The target is a universal stress protein from Rhodobacterales.

Target sequence: MTKTVLVAVDLAHREDQAALLKRAEQMADLDGATLAVVTVLPDFKMSMVSTFFSDQHTHDMAEETRKALHAFVLETLGHDDDVKHIVRMGNVYEEVLQTAKELGADLIVVGAHRPDLADYLMGPNAARVARHAKCSVLIAR

Starting nanobody, numbered sequentially along the chain: DVQLVESGGGLVQPGGSLRLSCAASESIFRGSTLAWYRQGPGEQRELVAVIMKDGSTNYADSVKGRFTISRDNAKNMVYLLMSNLRPEDTAVYYCNRLFLGPWGQGTQVTVSS

A model of the two together, with the target as the first chain:
Amino acid sequence: MTKTVLVAVDLAHREDQAALLKRAEQMADLDGATLAVVTVLPDFKMSMVSTFFSDQHTHDMAEETRKALHAFVLETLGHDDDVKHIVRMGNVYEEVLQTAKELGADLIVVGAHRPDLADYLMGPNAARVARHAKCSVLIAR
Amino acid sequence: DVQLVESGGGLVQPGGSLRLSCAASESIFRGSTLAWYRQGPGEQRELVAVIMKDGSTNYADSVKGRFTISRDNAKNMVYLLMSNLRPEDTAVYYCNRLFLGPWGQGTQVTVSS
């Protein structure tokens, strides 16, 4: 019996991610499971030259992302307060797997690679999640 | 529904300058970390410059010293002043909130003899 469904969303591609989130909700609803939504921010230090990203800047960016995630969930599902919202920083597939482990997730829902968005790396992460997960994985197209 | 509009791109010779502009809705602009990205032909979109809410800035190594990001909070505008342009700066440039969508159409910068 599924108790927790974890869906990984990329807020940079909201239209594609809305369908993904709705699919994850459908899966959670089948067993009355808790829905958790995770989004992963890239490691800022790997993206820029500098140590100027202070702890406060990192916290501010995480808060910006958390607000955006809440807004996305509310806009997409019409409700928000019964959904777990998780923001992580680091490697996408590793953080998704770690979050699933911490939550005891029974199902991970991730999006498939999109040919029209070949420049974004979400597709390769879906394959890696499926390879390494200890629970069922739904790759939504 | 795109709430960001990039402009100011064009064709320029090596060593030239351009100023890109980004008009954002107040809901996107207020309280956000803003950034310029670029995407060259067949390449991944890459982060070029960041400006934090407090005005702190940072730049990719490839543009440091040549590009300047700025923001005008009164006009909800973000700018990228590009100087000493090189052919490798040729790309479509996008502005956005850091790591958040949605994306605008971008503005094409072409540096060519």
């Amino acid at each position: 019996m599924t108790k927790t469904v974890l869906v990984a969303v990329d807020l940079a591609h909201r239209e594609d991610q809305a369908a993904l989130l709705k699919r994850a909700e459908q899966m959670a609803d089948l067993d009355g499971a808790t829905l958790a939504v995770v989004t992963v921010l890239p490691d800022f230090k790997m993206s820029m030259v500098s140590t100027f990203f202070s702890d406060q800047h990192t916290h501010d960016m995480a808060e910006e992302t958390r607000k955006a995630l809440h807004a996305f969930v509310l806009e997409t599902l019409g409700h928000d307060d019964d959904v777990k919202h998780i923001v992580r920083m680091g490697n996408v597939y590793e953080e998704v797997l770690q979050t699933a482990k911490e939550l005891g997730a029974d199902l991970i829902v991730v999006g498939a690679h999109r040919p029209d968005l070949a420049d974004y790396l979400m597709g390769p992460n879906a394959a890696r999640v499926a390879r390494h997960a200890k629970c069922s994985v739904l790759i939504a197209r | 529904d795109v709430q960001l509009v990039e402009s100011g791109g064009g064709l320029v010779q090596p060593g030239g300058s351009l100023r890109l502009s980004c008009a954002a809705s107040e809901s996107i602009f207020r309280g956000s970390t803003l950034a310029w990205y670029r995407q060259g032909p067949g390449e991944q979109r890459e982060l070029v410059a960041v400006i934090m809410k407090d005005g702190s800035t940072n730049y990719a190594d490839s543009v440091k010293g040549r590009f300047t990001i700025s923001r005008d909070n009164a006009k909800n505008m973000v700018y990228l002043l590009m100087s000493n342009l090189r052919p490798e700066d040729t790309a479509v440039y996008y502005c956005n909130r850091l790591f958040l969508g949605p994306w605008g159409q971008g503005t094409q910068v072409t540096v060519s003899s």

All structures and effects on binding described here are computed, not measured.

Problem: The starting design is the first parent. Its T33 in CDR1 hydrogen-bonds to target E64, while in CDR2, D54 hydrogen-bonds to target H57 and S56 grazes it. What do T33M, D54A and S56E do together?

Solution: They are predicted to weaken binding, and the parent stays. The variant cannot be placed reliably on the target. Methionine and alanine lack the polar groups they replace, so lost hydrogen bonds are a plausible cause, though no substitution is tested alone.

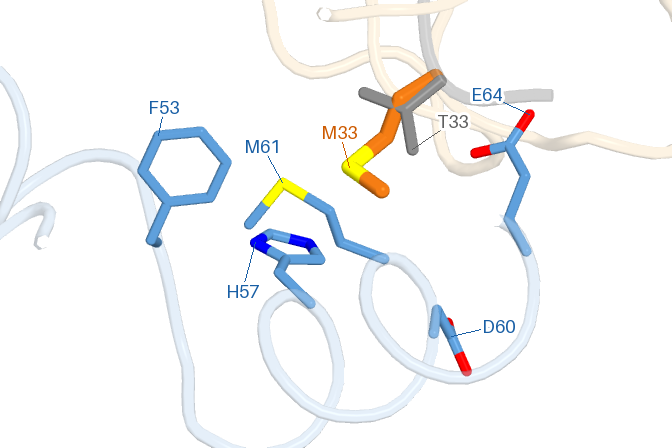
T33M beside target H57, M61 and E64, with the old side chain gray, the new one orange and target residues blue. These views use one predicted model apiece and draw its polar contacts as dashes; the discussion ignores those that don't recur across predictions.

Problem: Binder N58 in CDR2 lies against target M48, F52 and F53. In CDR3, R97 sits near the like-charged target R14, and P102 has no lasting contact. How does a variant with N58V, R97Y and P102K fare?

Solution: Predicted affinity decreases sharply, so the variant is dropped. No dependable binding mode emerges. It removes one positive charge from CDR3 but adds another and gives up a proline, and these effects cannot be separated from the CDR2 change.

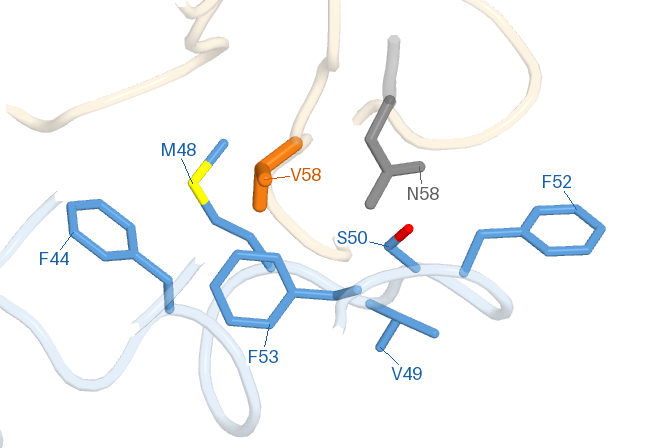
N58V with target M48, F52 and F53.

Problem: Binder P102 makes no consistent contact with the target. What happens with P102R alone?

Solution: The substitution is computed to be highly unfavorable and is discarded. The variant's position on the target becomes uncertain. Proline restricts the backbone and may hold CDR3 in shape, or a positive charge here may be repelled by target R14. Either idea would also fit the earlier variant containing P102K.

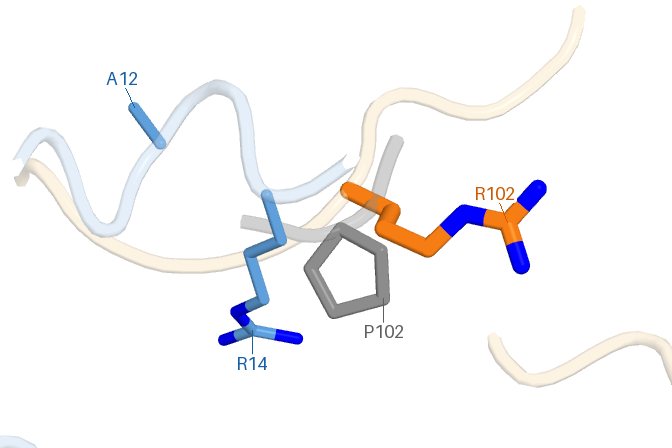
P102R with target A12 and R14.

Problem: Binder R97 lies close to target R14. What is the effect of R97K, which keeps the charge?

Solution: It is predicted to destabilize the complex severely, leaving no trustworthy bound arrangement, and the parent is retained. The contacts do not explain this. Arginine's shape or hydrogen bonding may support the binder's own loop in a way lysine cannot.

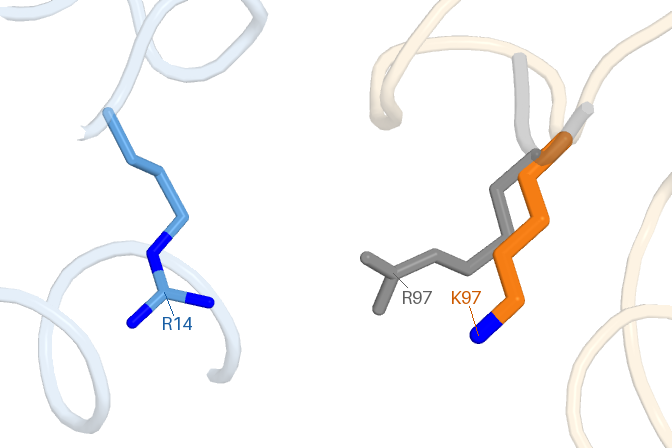
R97K with target R14.

Problem: Binder S56 brushes target H57, and Y59 brushes target M48 and V49. F99 in CDR3 rests on target L41, P42 and F44. What follows from S56G, Y59F and F99M?

Solution: The modelled interface deteriorates, and none of these is kept. The model cannot settle on a placement. Replacing a rigid ring with flexible methionine could loosen the fit to this hydrophobic patch, but the CDR2 substitutions may also contribute.

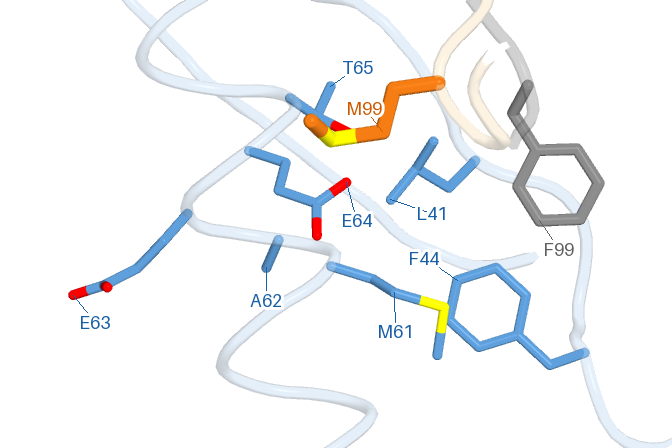
F99M, overlaid on the parent's pose, with target L41, F44 and M61.

Problem: Binder V50 in CDR2 touches target M48. How does V50F compare with the parent?

Solution: Predicted affinity decreases, and valine stays. The variant has no well-defined position on the target. Both side chains are hydrophobic, so the likely difficulty is too little room for a phenyl ring.

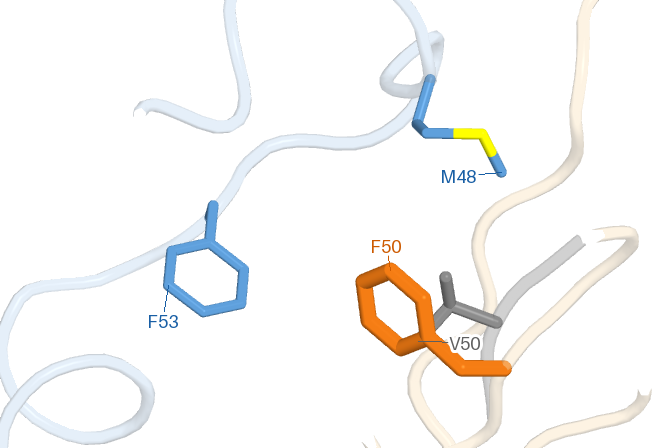
V50F with target M48 and F53.

Problem: Binder M52 in CDR2 packs against target F53, H57 and M61. What does M52W do?

Solution: It is predicted to strengthen binding, and this variant becomes the parent. W52 contacts target F53 and H57, though not M61 in this model. A broad, rigid indole probably suits these aromatic neighbors better than a flexible chain does.

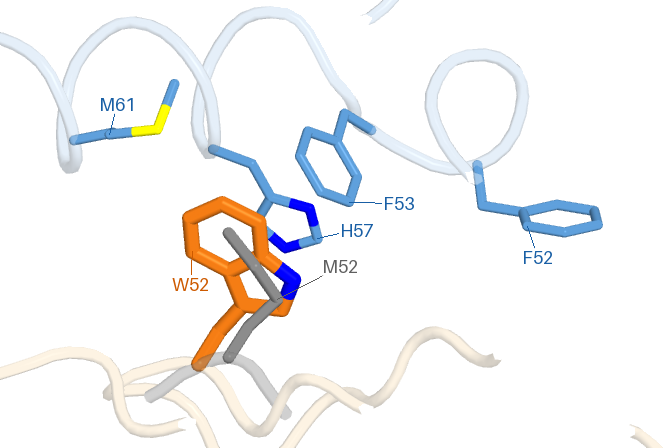
M52W with target F53, H57 and M61.

Problem: Binder S32 in CDR1 only skims target E64. What is the result of adding S32W?

Solution: The modelled interface improves, so W32 joins W52 in the parent. The ring lies against E64 and K67 on a target helix, probably covering the nonpolar stretches of their side chains. Elsewhere, binder N58 and the backbone of Y59 gain contact with target T51, and binder D61 hydrogen-bonds to target S50, so the benefit may not be purely local.

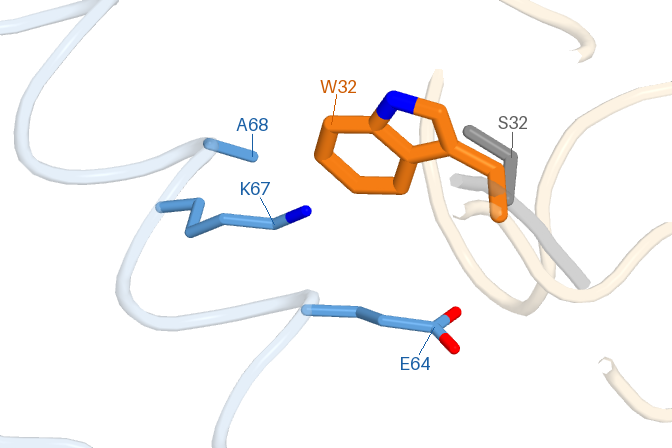
S32W with target E64, K67 and A68.

Problem: Binder G31 in CDR1 lightly touches target E64 and K67. In CDR3, L98 contacts target M61, and F99 contacts target L41, P42, F44 and M61. How do G31H, L98I and F99L perform together?

Solution: The combination is predicted to weaken binding greatly and is set aside. The binder shifts on the target. H31 only grazes E64, I98 touches F44 and M61, and L99 keeps just P42 and F44. Binder W32 loses target K67, and binder N58 and Y59 lose target T51. The changes thus spread across the interface, and no single substitution can be blamed.

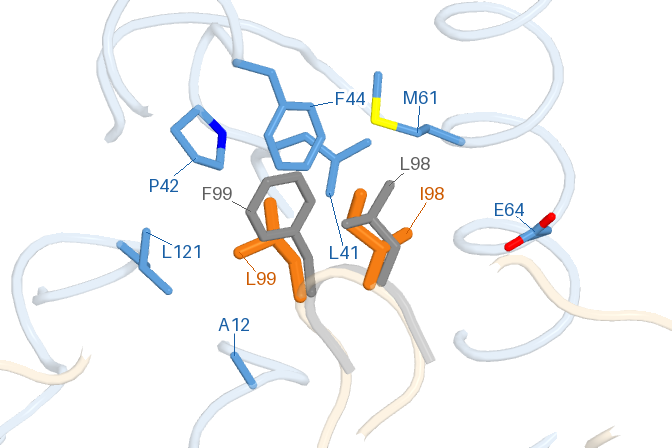
F99L and L98I with target L41, P42, F44 and M61.

Problem: Binder F99 sits among target L41, P42, F44 and M61. What does F99Y change on its own?

Solution: Predicted affinity is essentially unchanged, and the parent keeps F99. Tyrosine holds on to P42 and F44 but loses L41 and M61. An aromatic ring against P42 and F44 may be what matters most here, with the hydroxyl tolerated but adding nothing.

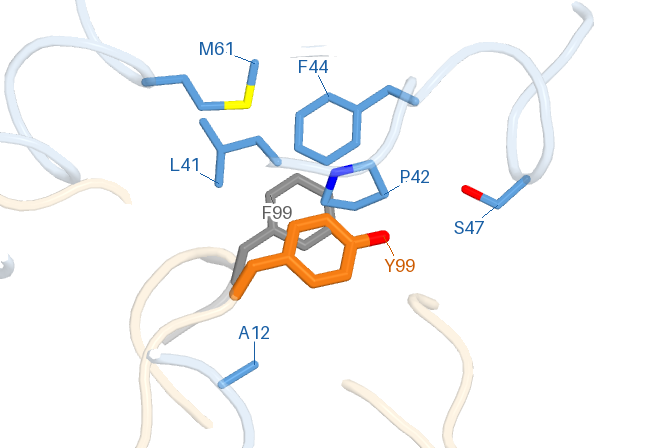
F99Y with target L41, P42, F44 and M61.

Problem: Binder T33 hydrogen-bonds to target E64, S56 now hydrogen-bonds to target H57, and L98 leans on target M61. What comes of T33N, S56Y and L98Q?

Solution: The variant is computed to be strongly unfavorable and is not kept. No reliable complex is modelled. The substitutions alter two small hydrogen-bonding residues and put a polar amide against methionine, any of which could spoil the fit.

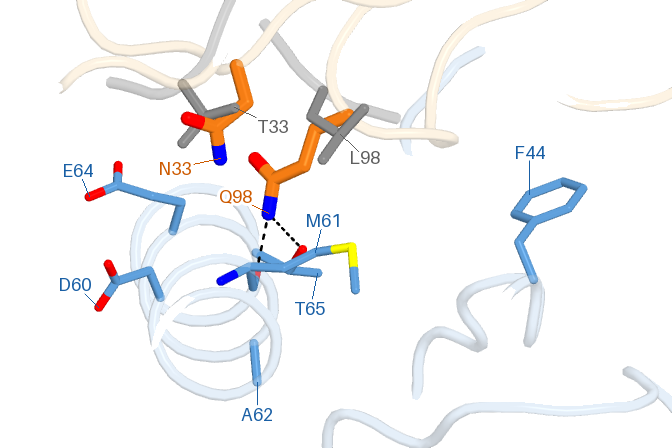
L98Q and T33N with target F44, M61 and E64.

Problem: Binder R97 still sits near target R14. How does the uncharged substitution R97P fare?

Solution: It is predicted to destabilize the complex, so R97 remains. P97 has no lasting target contact, and the backbone hydrogen bond from binder Y59 to target T51 disappears. Removing the like charge is not enough. Together with R97K, this suggests that arginine has a structural role in the binder, although proline may also distort the backbone.

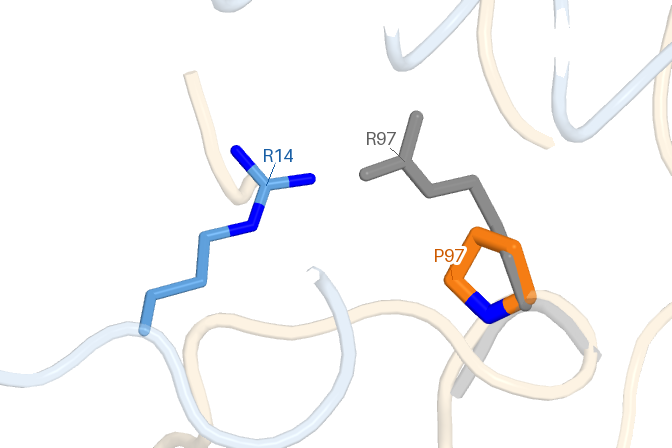
R97P with target R14.

Problem: Binder Y59 in CDR2 hydrogen-bonds through its backbone to target T51. What is the effect of Y59E?

Solution: The modelled interface is about as good as before, and the parent is unchanged. E59 makes only glancing contact with T51. Neither the ring nor that hydrogen bond appears essential, which also makes the bond's loss a poor explanation for the R97P result.

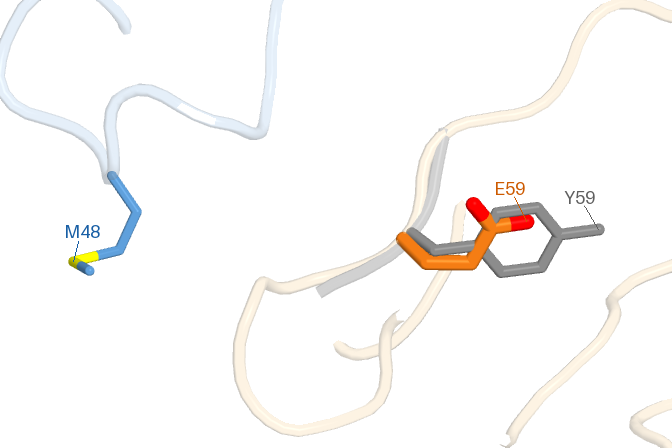
Y59E with target M48.

Problem: Binder W52 rests on target F53 and H57. In CDR3, L100 packs against target L11 and A68, and the G101 backbone hydrogen-bonds to target L11 and R14. What do W52L, L100I and G101R do?

Solution: Predicted affinity decreases steeply, and the variant is rejected. Its placement is too uncertain to read contacts from. Possible causes include losing the indole, changing the branching at position 100, and putting a long positive side chain beside target R14.

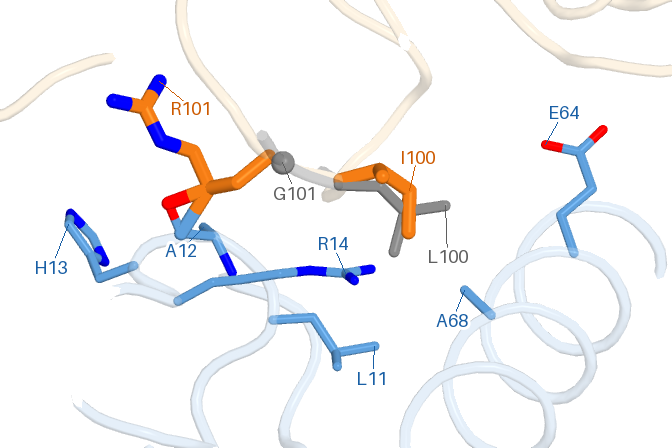
G101R and L100I with target L11, R14 and A68.

Problem: Binder W32 covers target E64 and K67, W52 meets target F53 and H57, and F99 contacts target L41, P42, F44 and M61. How does a variant with W32S, W52N and F99L compare?

Solution: The modelled interface deteriorates markedly, and the parent stands. No convincing bound arrangement is found. Each tryptophan was computed to be favorable when introduced, so removing both probably accounts for part of the loss. The share due to F99L is unknown.

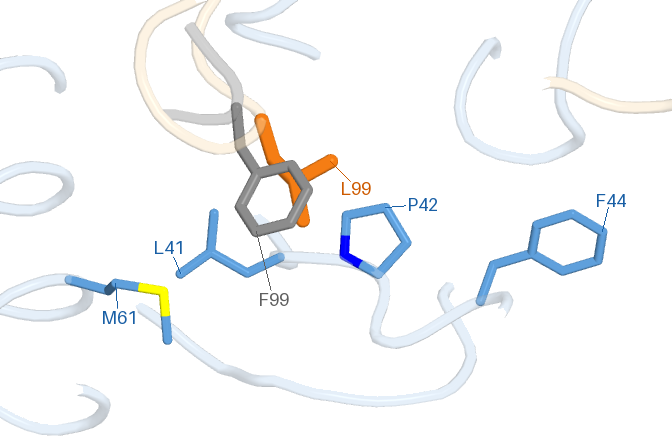
F99L with target L41, P42, F44 and M61.

Problem: Binder N58 touches target T51 and F53, L98 touches target M61, and the G101 backbone hydrogen-bonds to target L11 and R14. What is the outcome of N58A, L98I and G101S?

Solution: Together they are predicted to stabilize the complex, and all are carried forward. A58 keeps F53, and I98 reaches L41 as well as M61. S101 retains the backbone pairing with L11, adds a side-chain hydrogen bond to the L11 backbone, and packs against R14.

Binder W52 and D54 gain hydrogen bonds to target H57, and the binder F99 backbone pairs with target A12. Binder R97 is no longer close to target R14, while binder K53 loses a salt bridge to target E64 and F99 loses target M61. Better anchoring of CDR3 is a plausible reason for the gain, but no substitution can take sole credit. L98I also appeared in an unfavorable variant, so its own effect is unresolved.

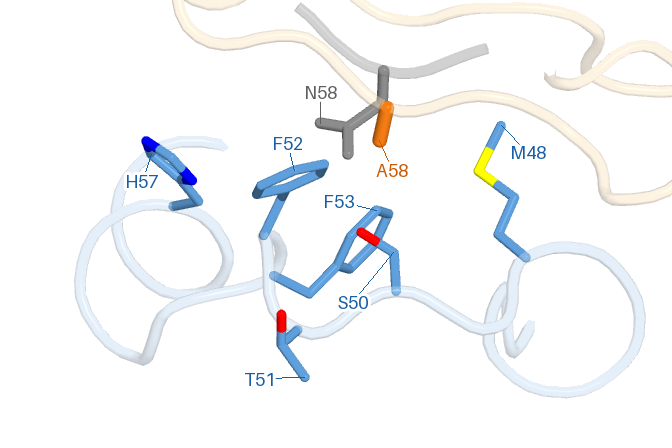
N58A with target T51, F52 and F53.

The best design overall carries S32W, M52W, N58A, L98I and G101S. Its interface is modelled with confidence, and it is predicted to bind far more strongly than the starting nanobody.

Final sequence: DVQLVESGGGLVQPGGSLRLSCAASESIFRGWTLAWYRQGPGEQRELVAVIWKDGSTAYADSVKGRFTISRDNAKNMVYLLMSNLRPEDTAVYYCNRIFLSPWGQGTQVTVSS

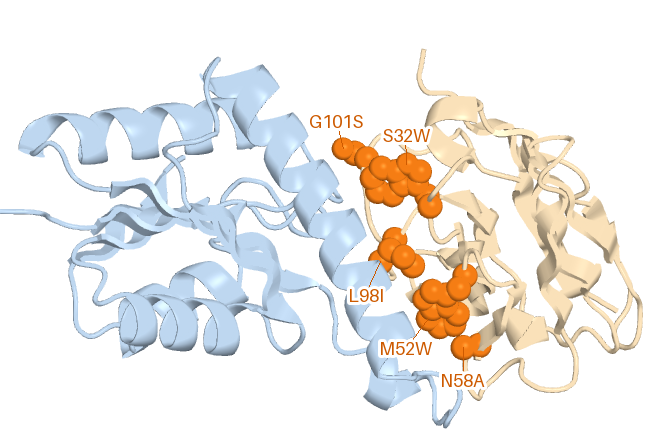
The whole final complex, with the target pale blue, the binder pale orange and side chains that differ from the start as orange spheres.

For this target, the predictions favor tryptophan at binder position 52, against target F53, H57 and M61, and at position 32, against target E64 and K67. These are the best-supported gains, since each was made alone. Around them, the favored design keeps small polar side chains, with T33 bonding to target E64 and D54 and S56 to target H57, while a compact A58 meets target F53.

In CDR3, the predictions favor an aromatic ring at 99 against target P42 and F44, flanked by aliphatic residues at 98, for target L41 and M61, and at 100, for target L11 and A68. Serine fits at 101, where it bonds to the target L11 backbone. Binder position 59 appears more forgiving.

The predictions argue against a bulky ring at binder position 50, lysine or proline in place of R97, and arginine in place of P102. Added positive charge at 101 or 102 appears only in unfavorable variants, as do replacements of T33 and S56, though most of that evidence comes from combined substitutions.